Designing an antibody Fv against GroES

The target was the co-chaperonin GroES from the Patescibacteria group: MAKKPNIEPLGENVLIEPAKSNSKTASGIVLPDTSEEKPQEGVVIAVGMDKKIKVKAGQKVIYSKYSGNEIKIGEAEYLLVKNEDILAIVK

The starting Fv, numbered sequentially along each chain, was: VH: QVQLVQSGAEVKKPGASVKVSCKASGYDFRYSYLHWVRQAPGQGLEWMGWIIPGADTINYAQKFQGRVTMTRDTSISTAYMELSRLRSDDTAVYYCARNVVKEGSLFGLGLAYWGQGTLVTVSS VL: DIQMTQSPSSLSASVGDRVTITCRASQSVDDDLNWYQQKPGKAPKLLIYAASNLQSGVPSRFSGSGSGTDFTLTISSLQPEDFATYYCQQDDYYPLTFGQGTKVEIK

Predicted starting complex, target first:
């Protein structure tokens, strides 16, 4: 039983649900199974109001975790990252 | 106009599988939860799970884990729900549904858009 | 799983009556509680989301209140088209769960 997040990002922030670490992404892209210091894949859950943000809720993205803030809700972990730390949209 | 159009009624024998389709229009099919909910005759509503079609991210209700498969074809904006090893108590109307969202969020605010339903009858 | 218990399971009422339906969650679901109306042979119709917000196109005689574990749907003046079954549903936790339904019938 997992609680849904109730977080609304402000400014240039983007709320991401990280994919669990594995040797392969859902799109078939192989990522090293090393540390959280490397680019990671996740789903955009919510975006702030800043017009610079080009990603949309529901998109799968690759992001840098360096400047993100980890948020734990129940047993689930989320990241609040700046738009500049979102590196790519997985199509 | 958000619209969800489902495949027609099916009659199946116990042990078979059924695959119900749900064609979406009027919104960006890829970037929204699409839910499956069923209702046995004269009974209440039971959530089966959701898919985010673009991300191919799925959440199955534990009760159906191992018997349900949710898929999609984004090129024709169509979602599918397949239920295997059918039993007589799987007789139900199966609905696809889309939740209301706040702009810029996936957070669910209620299932505002429903398909017309697909009756699946499982009988020997 | 969060159990959603509706009261009453059925009721009889006349056009113009004030109708109140309650829903209790087995643990707090904050304000993540939705209400639906369903008529025979039709898909459910969303009335209220997030406990108290009226869905677009729903008449203002419908209102919702409550938070945490106790929620209420009120129909201020019952109309002929309001005879239906009503369901509450929480969406704070997975799996999403519905109440057993409340059938509103003509007296």

All structures and binding effects here were computed rather than measured, and the predictions may be mistaken.

1. The first swap was heavy G108Y, in CDR-H3, where the glycine only grazed target Lys4. The change was predicted to leave affinity about the same, so the starting design remained the parent sequence. The tyrosine also just brushed Lys4, although heavy Phe107 and Leu109 made new contacts with that lysine. There seemed to be room for a ring here, but little for it to grip.

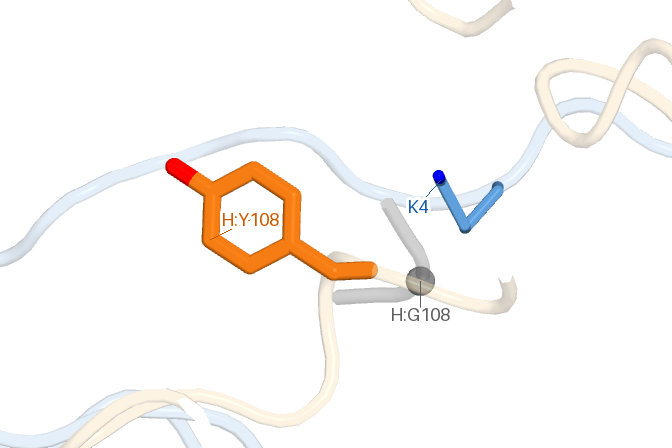
Heavy G108Y is shown beside target Lys4, with the old side chain gray, the new one orange and the target's residues blue. Throughout, dashed lines are the polar contacts of just the one model drawn; a bond that most other predictions lack is treated as absent in the text.

2. Next door, heavy F107Y replaced a ring that lay against target Pro5, Asn6, Ile7, Leu15, Ile45 and Ala46. This mutant was expected to bind less tightly than the parent sequence and was dropped. It could not be placed reliably on the target. One plausible reason was that the added hydroxyl was awkward to bury in such a greasy patch.

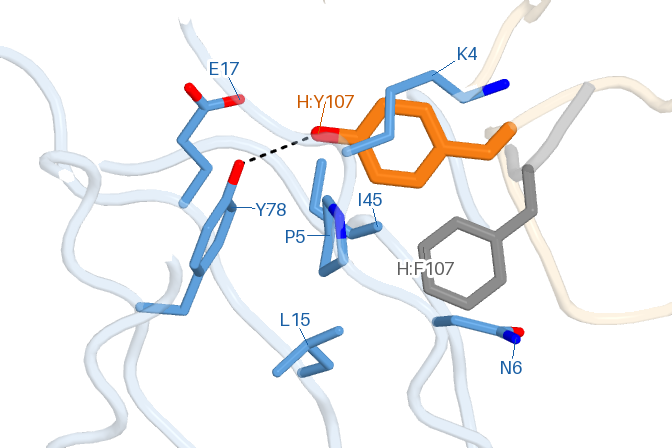
Heavy F107Y is shown with target residues including Pro5, Asn6, Leu15 and Ile45.

3. In CDR-L3, light D92Y replaced an aspartate that formed a salt bridge with target Lys3 and a backbone hydrogen bond with Lys4. In the prediction, the mutant bound far less strongly, and it was discarded. No dependable pose emerged. Tyrosine could not supply the negative charge, which probably helped hold the target's lysine-rich N-terminus, and its bulk may have added to the cost.

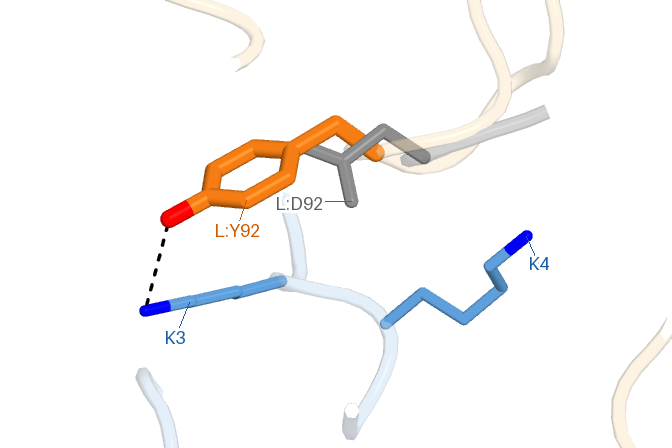
Light D92Y is shown with target Lys3 and Lys4.

4. Heavy T57W changed a CDR-H2 threonine that made only glancing contact with target Val43. The swap increased predicted affinity, and this mutant became the parent sequence. The tryptophan spread across target Glu17, Pro18, Ala19, Gly42, Val43 and Lys60, and hydrogen-bonded to Glu17. Its broad ring apparently covered a surface that threonine had been too short to reach.

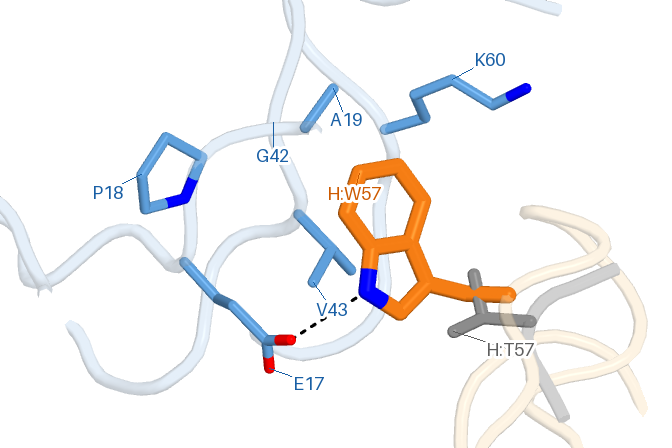
Heavy T57W is shown with target Glu17, Pro18, Ala19, Gly42, Val43 and Lys60.

5. This mutant combined heavy G104S with light Y93R. The glycine shared a backbone hydrogen bond with target Val47, while the tyrosine rested against target Met1 and Lys3. The pair was expected to bind less tightly than the parent sequence and was set aside. Both sets of contacts survived, and light Asp91 gained a salt bridge to target Lys4. However, the arginine put a positive charge beside Lys3. Repulsion was a reasonable suspect, though neither swap was tested alone.

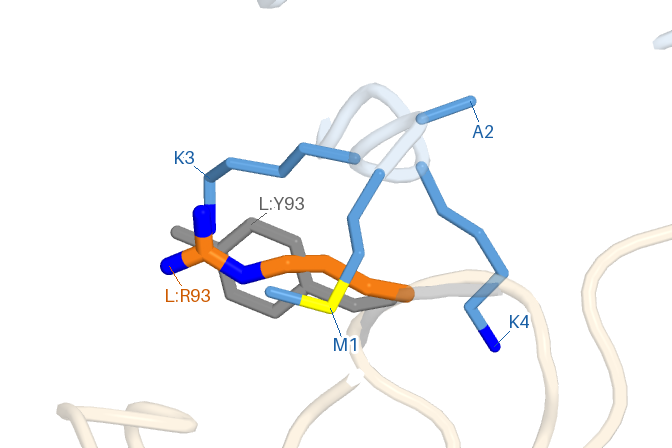
Light Y93R is shown with target Met1, Ala2, Lys3 and Lys4.

6. Heavy G104Y/L106A altered the stretch of CDR-H3 that ran along a target strand. Gly104 bonded to the backbone of target Val47, and Leu106 to that of Ile45, with its side chain against Ile45, Ala57 and Gly58. Modelled binding was far weaker, so the parent sequence stayed. The prediction gave no trustworthy arrangement of the complex. Trimming the leucine probably removed useful hydrophobic contact, but the bulky tyrosine could also have interfered.

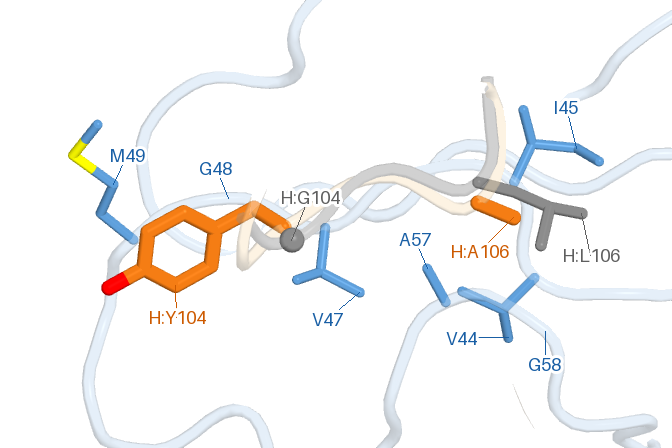
Heavy G104Y/L106A is shown with target residues including Ile45, Val47, Ala57 and Gly58.

7. Heavy L106M with light Y93V changed that same leucine, along with the tyrosine lying against target Met1 and Lys3. Together they decreased predicted affinity and were not kept. Each new residue retained its predecessor's partners, and the salt bridge from light Asp91 to target Lys4 reappeared, so the contacts did not explain the loss. A flexible methionine or a smaller valine may simply have fitted less snugly.

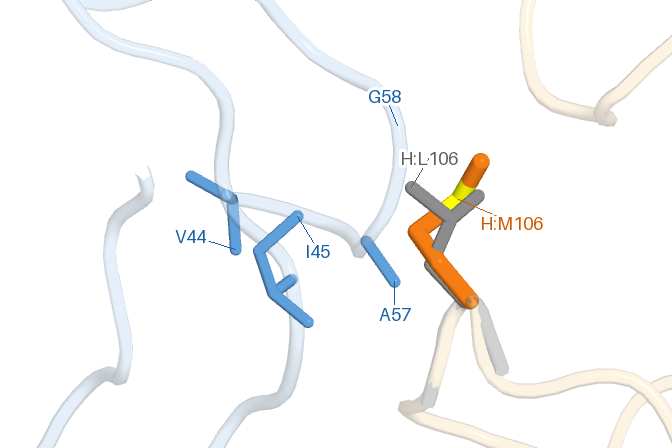
Heavy L106M is shown with target Val44, Ile45, Ala57 and Gly58.

8. Heavy I52L/F107I exchanged hydrophobic residues in CDR-H2 and CDR-H3. In the parent sequence, Ile52 touched target Val43 and Gly58, and Phe107 touched Lys4, Pro5 and Ile45. The mutant was expected to bind more tightly and became the new parent sequence. Leu52 kept the same partners, Ile107 gave up Pro5, and heavy Trp57 lost its hydrogen bond to target Glu17. Meanwhile, target Lys4 gained a backbone hydrogen bond from heavy Gly108 and a salt bridge with light Asp91, and target Asn6 bonded to light Asp32. Perhaps the smaller residue at 107 let the target's N-terminus settle closer, though the credit could not be divided between the swaps.

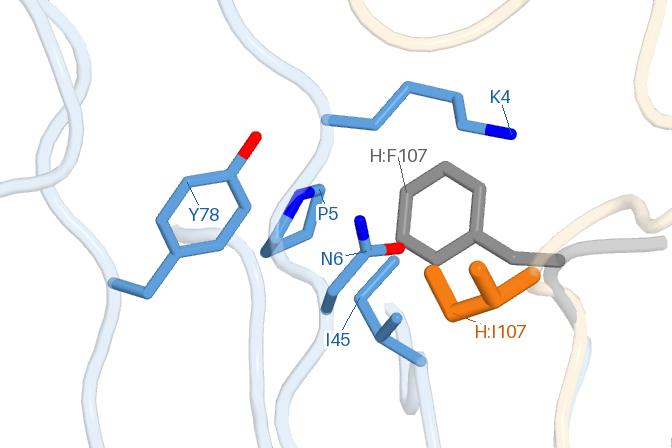
Heavy F107I is shown with target Lys4, Pro5, Asn6, Ile45 and Tyr78.

9. Next came heavy A55N with light D30T. The alanine sat against target Lys60 and made a backbone hydrogen bond to it, and the CDR-L1 aspartate paired with target Lys3. The mutant appeared in the calculation to bind far less strongly and was dropped. Asn55 only skimmed target Val43, Gly58 and Lys60, while Thr30 hardly reached Lys3. Losing either the close fit or the salt bridge could have been responsible.

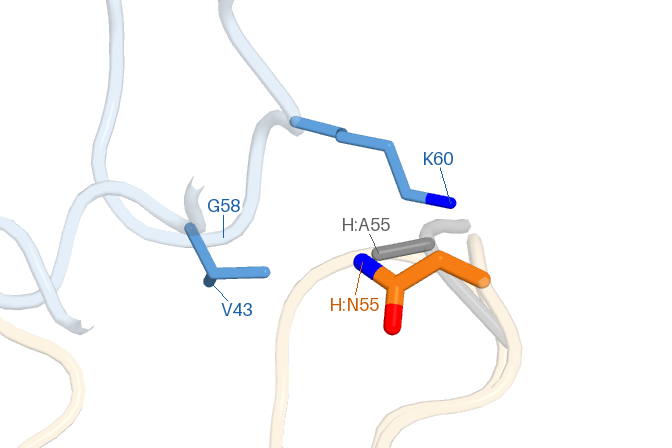
Heavy A55N is shown with target Val43, Gly58 and Lys60.

10. Heavy Y33W/L52V/G104L came together with light D92S. Heavy Tyr33 had grazed target Ile45, Leu52 had touched Val43 and Gly58, and Gly104 had bonded to Val47. Light Asp92 had held target Lys3 and Lys4. The combination sharply decreased predicted affinity and was not adopted. Trp33 merely brushed target Lys4, and Val52 no longer reached Val43, although Leu104 added contact with Val47 and Met49. Ser92 kept the backbone bond to Lys4 but lost the salt bridge to Lys3. That echoed light D92Y and again suggested that the charge mattered, without isolating it.

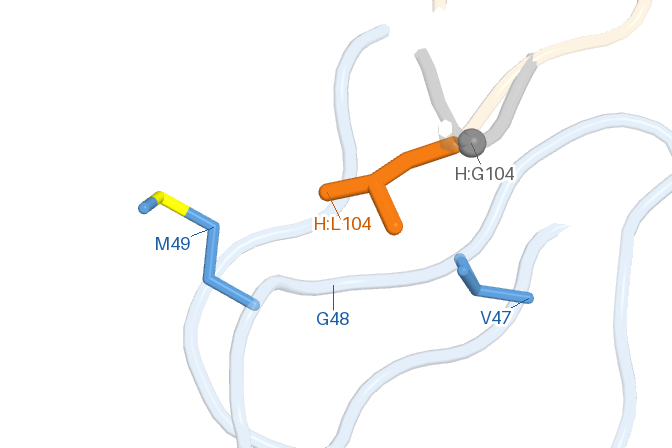
Heavy G104L is shown with target Val47, Gly48 and Met49.

11. Heavy S105Y/G108D replaced a serine in faint contact with target Ile45, Ala46 and Ala57, and the glycine whose backbone bonded to target Lys4. This mutant was expected to bind less tightly, leaving the parent sequence in place. Tyr105 lay against target Glu8 and Ala46, and Asp108 added a salt bridge to Lys4. Yet heavy Trp57, Leu106 and Ile107 lost contact with target Glu17, Ala57 and Ile45, respectively. The new interactions seemed to come at the expense of the existing fit.

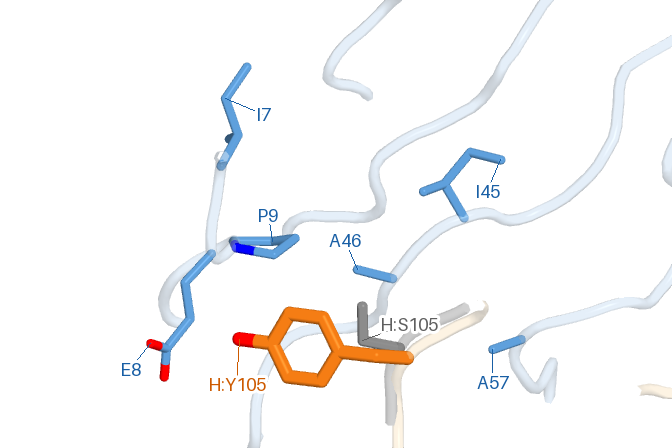
Heavy S105Y is shown with target residues including Glu8, Ile45, Ala46 and Ala57.

12. Heavy Y31F/L106S changed a CDR-H1 tyrosine resting on target Gly58 and Gln59, plus the leucine that met target Ile45, Ala57 and Gly58. Predicted binding was far weaker, and the mutant was discarded. Its position on the target was uncertain. As with the earlier alanine, shortening residue 106 probably left a hydrophobic patch uncovered, although the missing hydroxyl at 31 could have contributed.

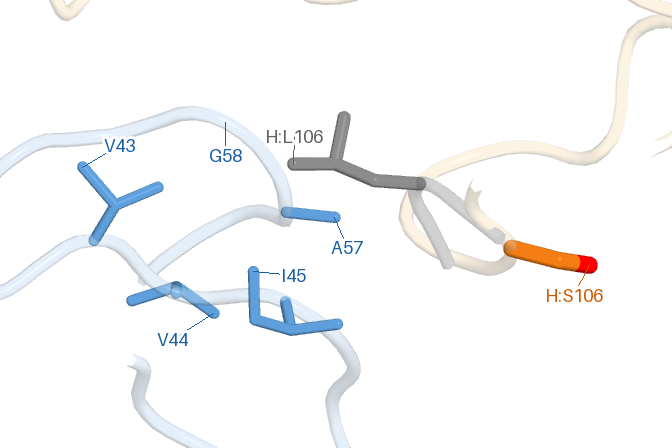
Heavy L106S is overlaid on the parent sequence's pose, with target Val43, Val44, Ile45, Ala57 and Gly58.

13. Heavy D56F/I58T/V101T with light L96Q changed residues in CDR-H2, CDR-H3 and CDR-L3 that had no consistent contact with the target. The set increased predicted affinity and was carried forward as the parent sequence. None of the replacements engaged the target steadily either. Light Tyr94 gained contact with target Ala2, while heavy Ala55 lost its hydrogen bond to target Lys60. These contacts did not account for the gain, which may have come indirectly through loop shape.

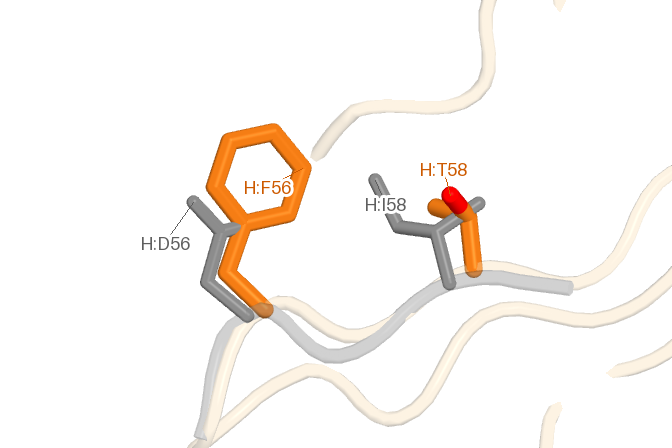
Heavy D56F/I58T is shown, with no target residue near enough to be drawn.

14. Heavy G104N, on its own, replaced the glycine bonded to the backbone of target Val47. The mutant was expected to bind about as well as the parent sequence, which was retained. Asparagine preserved the bond and added side-chain contact with Val47. This suggested that the position worked mainly through its backbone and did not strictly need glycine.

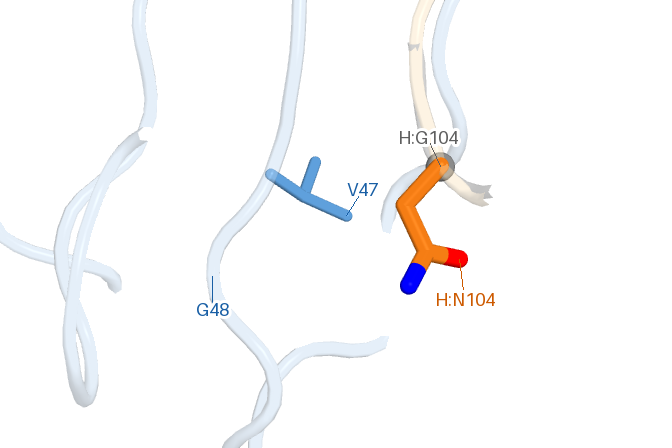
Heavy G104N is shown with target Val47 and Gly48.

15. Heavy G104N/G108E repeated that swap and also replaced the glycine bonded to target Lys4. Modelled binding was again about as strong, and neither swap was kept. Asn104 behaved as before. Glu108 preserved the backbone bond and leaned against Lys4 without forming a salt bridge. Like the earlier tyrosine at 108, it seemed to be accommodated without adding much.

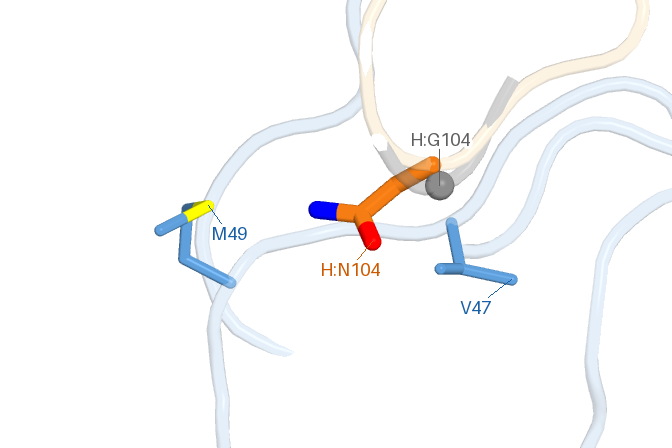
Heavy G104N is shown with target Val47 and Met49.

16. Heavy L52K replaced the leucine lying against target Val43 and Gly58. The swap greatly decreased predicted affinity and was rejected. The lysine formed a salt bridge with target Glu17, but the leucine's contacts vanished, the pose shifted, and heavy Ala55 came away from target Lys60. A charge pair was apparently a poor substitute for a close hydrophobic fit.

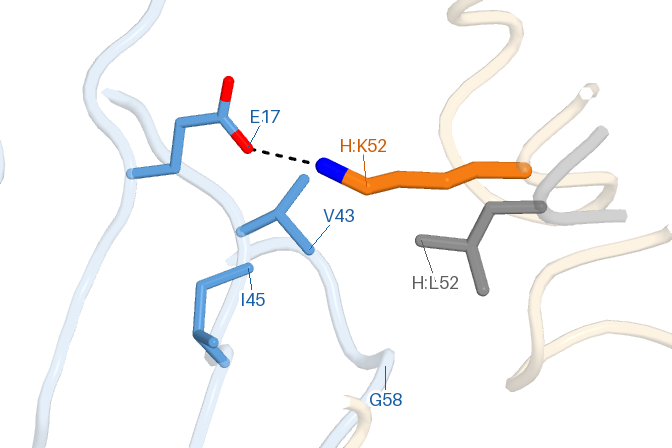
Heavy L52K is shown with target Glu17, Val43, Ile45 and Gly58.

The best design was therefore mutant 13, carrying heavy I52L/D56F/T57W/I58T/V101T/F107I and light L96Q. It was predicted to bind far better than the starting Fv, with a confidently modelled interface.

Its sequence was: VH: QVQLVQSGAEVKKPGASVKVSCKASGYDFRYSYLHWVRQAPGQGLEWMGWILPGAFWTNYAQKFQGRVTMTRDTSISTAYMELSRLRSDDTAVYYCARNVTKEGSLIGLGLAYWGQGTLVTVSS VL: DIQMTQSPSSLSASVGDRVTITCRASQSVDDDLNWYQQKPGKAPKLLIYAASNLQSGVPSRFSGSGSGTDFTLTISSLQPEDFATYYCQQDDYYPQTFGQGTKVEIK

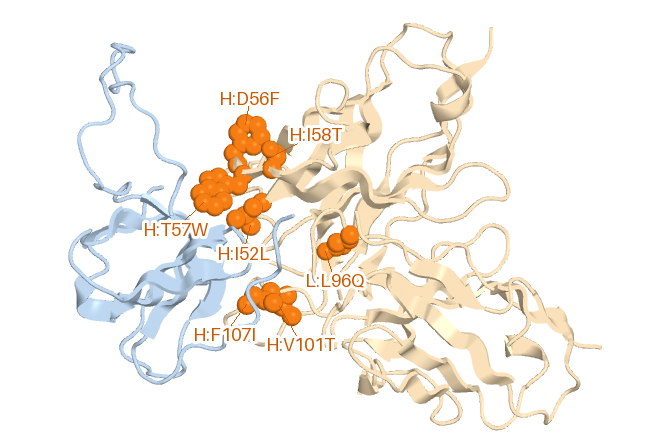
The whole final complex is shown with the target pale blue, the binder pale orange and the side chains that differ from the start as orange spheres.

So what did this target want? Along its strands, the predictions favored hydrophobic cover from the heavy chain: tryptophan at 57 over target Glu17, Pro18, Ala19 and Val43, leucine at 52 against Val43 and Gly58, and leucine at 106 against Ile45, Ala57 and Gly58. Heavy Ile107, introduced alongside Leu52, touched target Lys4 and Ile45. The backbones of heavy 104, 106 and 108 bonded to target Val47, Ile45 and Lys4, and larger side chains at 104 and 108 brought no evident gain. Heavy Tyr31 and Ala55 covered target Gly58 to Lys60, and heavy Lys102 paired with target Glu8.

At the target's N-terminus, the predictions favored acidic light-chain residues, with Asp30 and Asp92 facing Lys3, and Asp32 and Asp91 facing Lys4. Light Tyr93 and Tyr94 lay along target Met1 to Lys3. The clearest things to avoid were lysine at heavy 52, tyrosine at heavy 107 and tyrosine at light 92. Combined swaps also argued, less directly, against shortening heavy 106, removing the acids near target Lys3 or placing a positive charge beside it. New salt bridges did not improve predicted binding when the surrounding close fit was lost.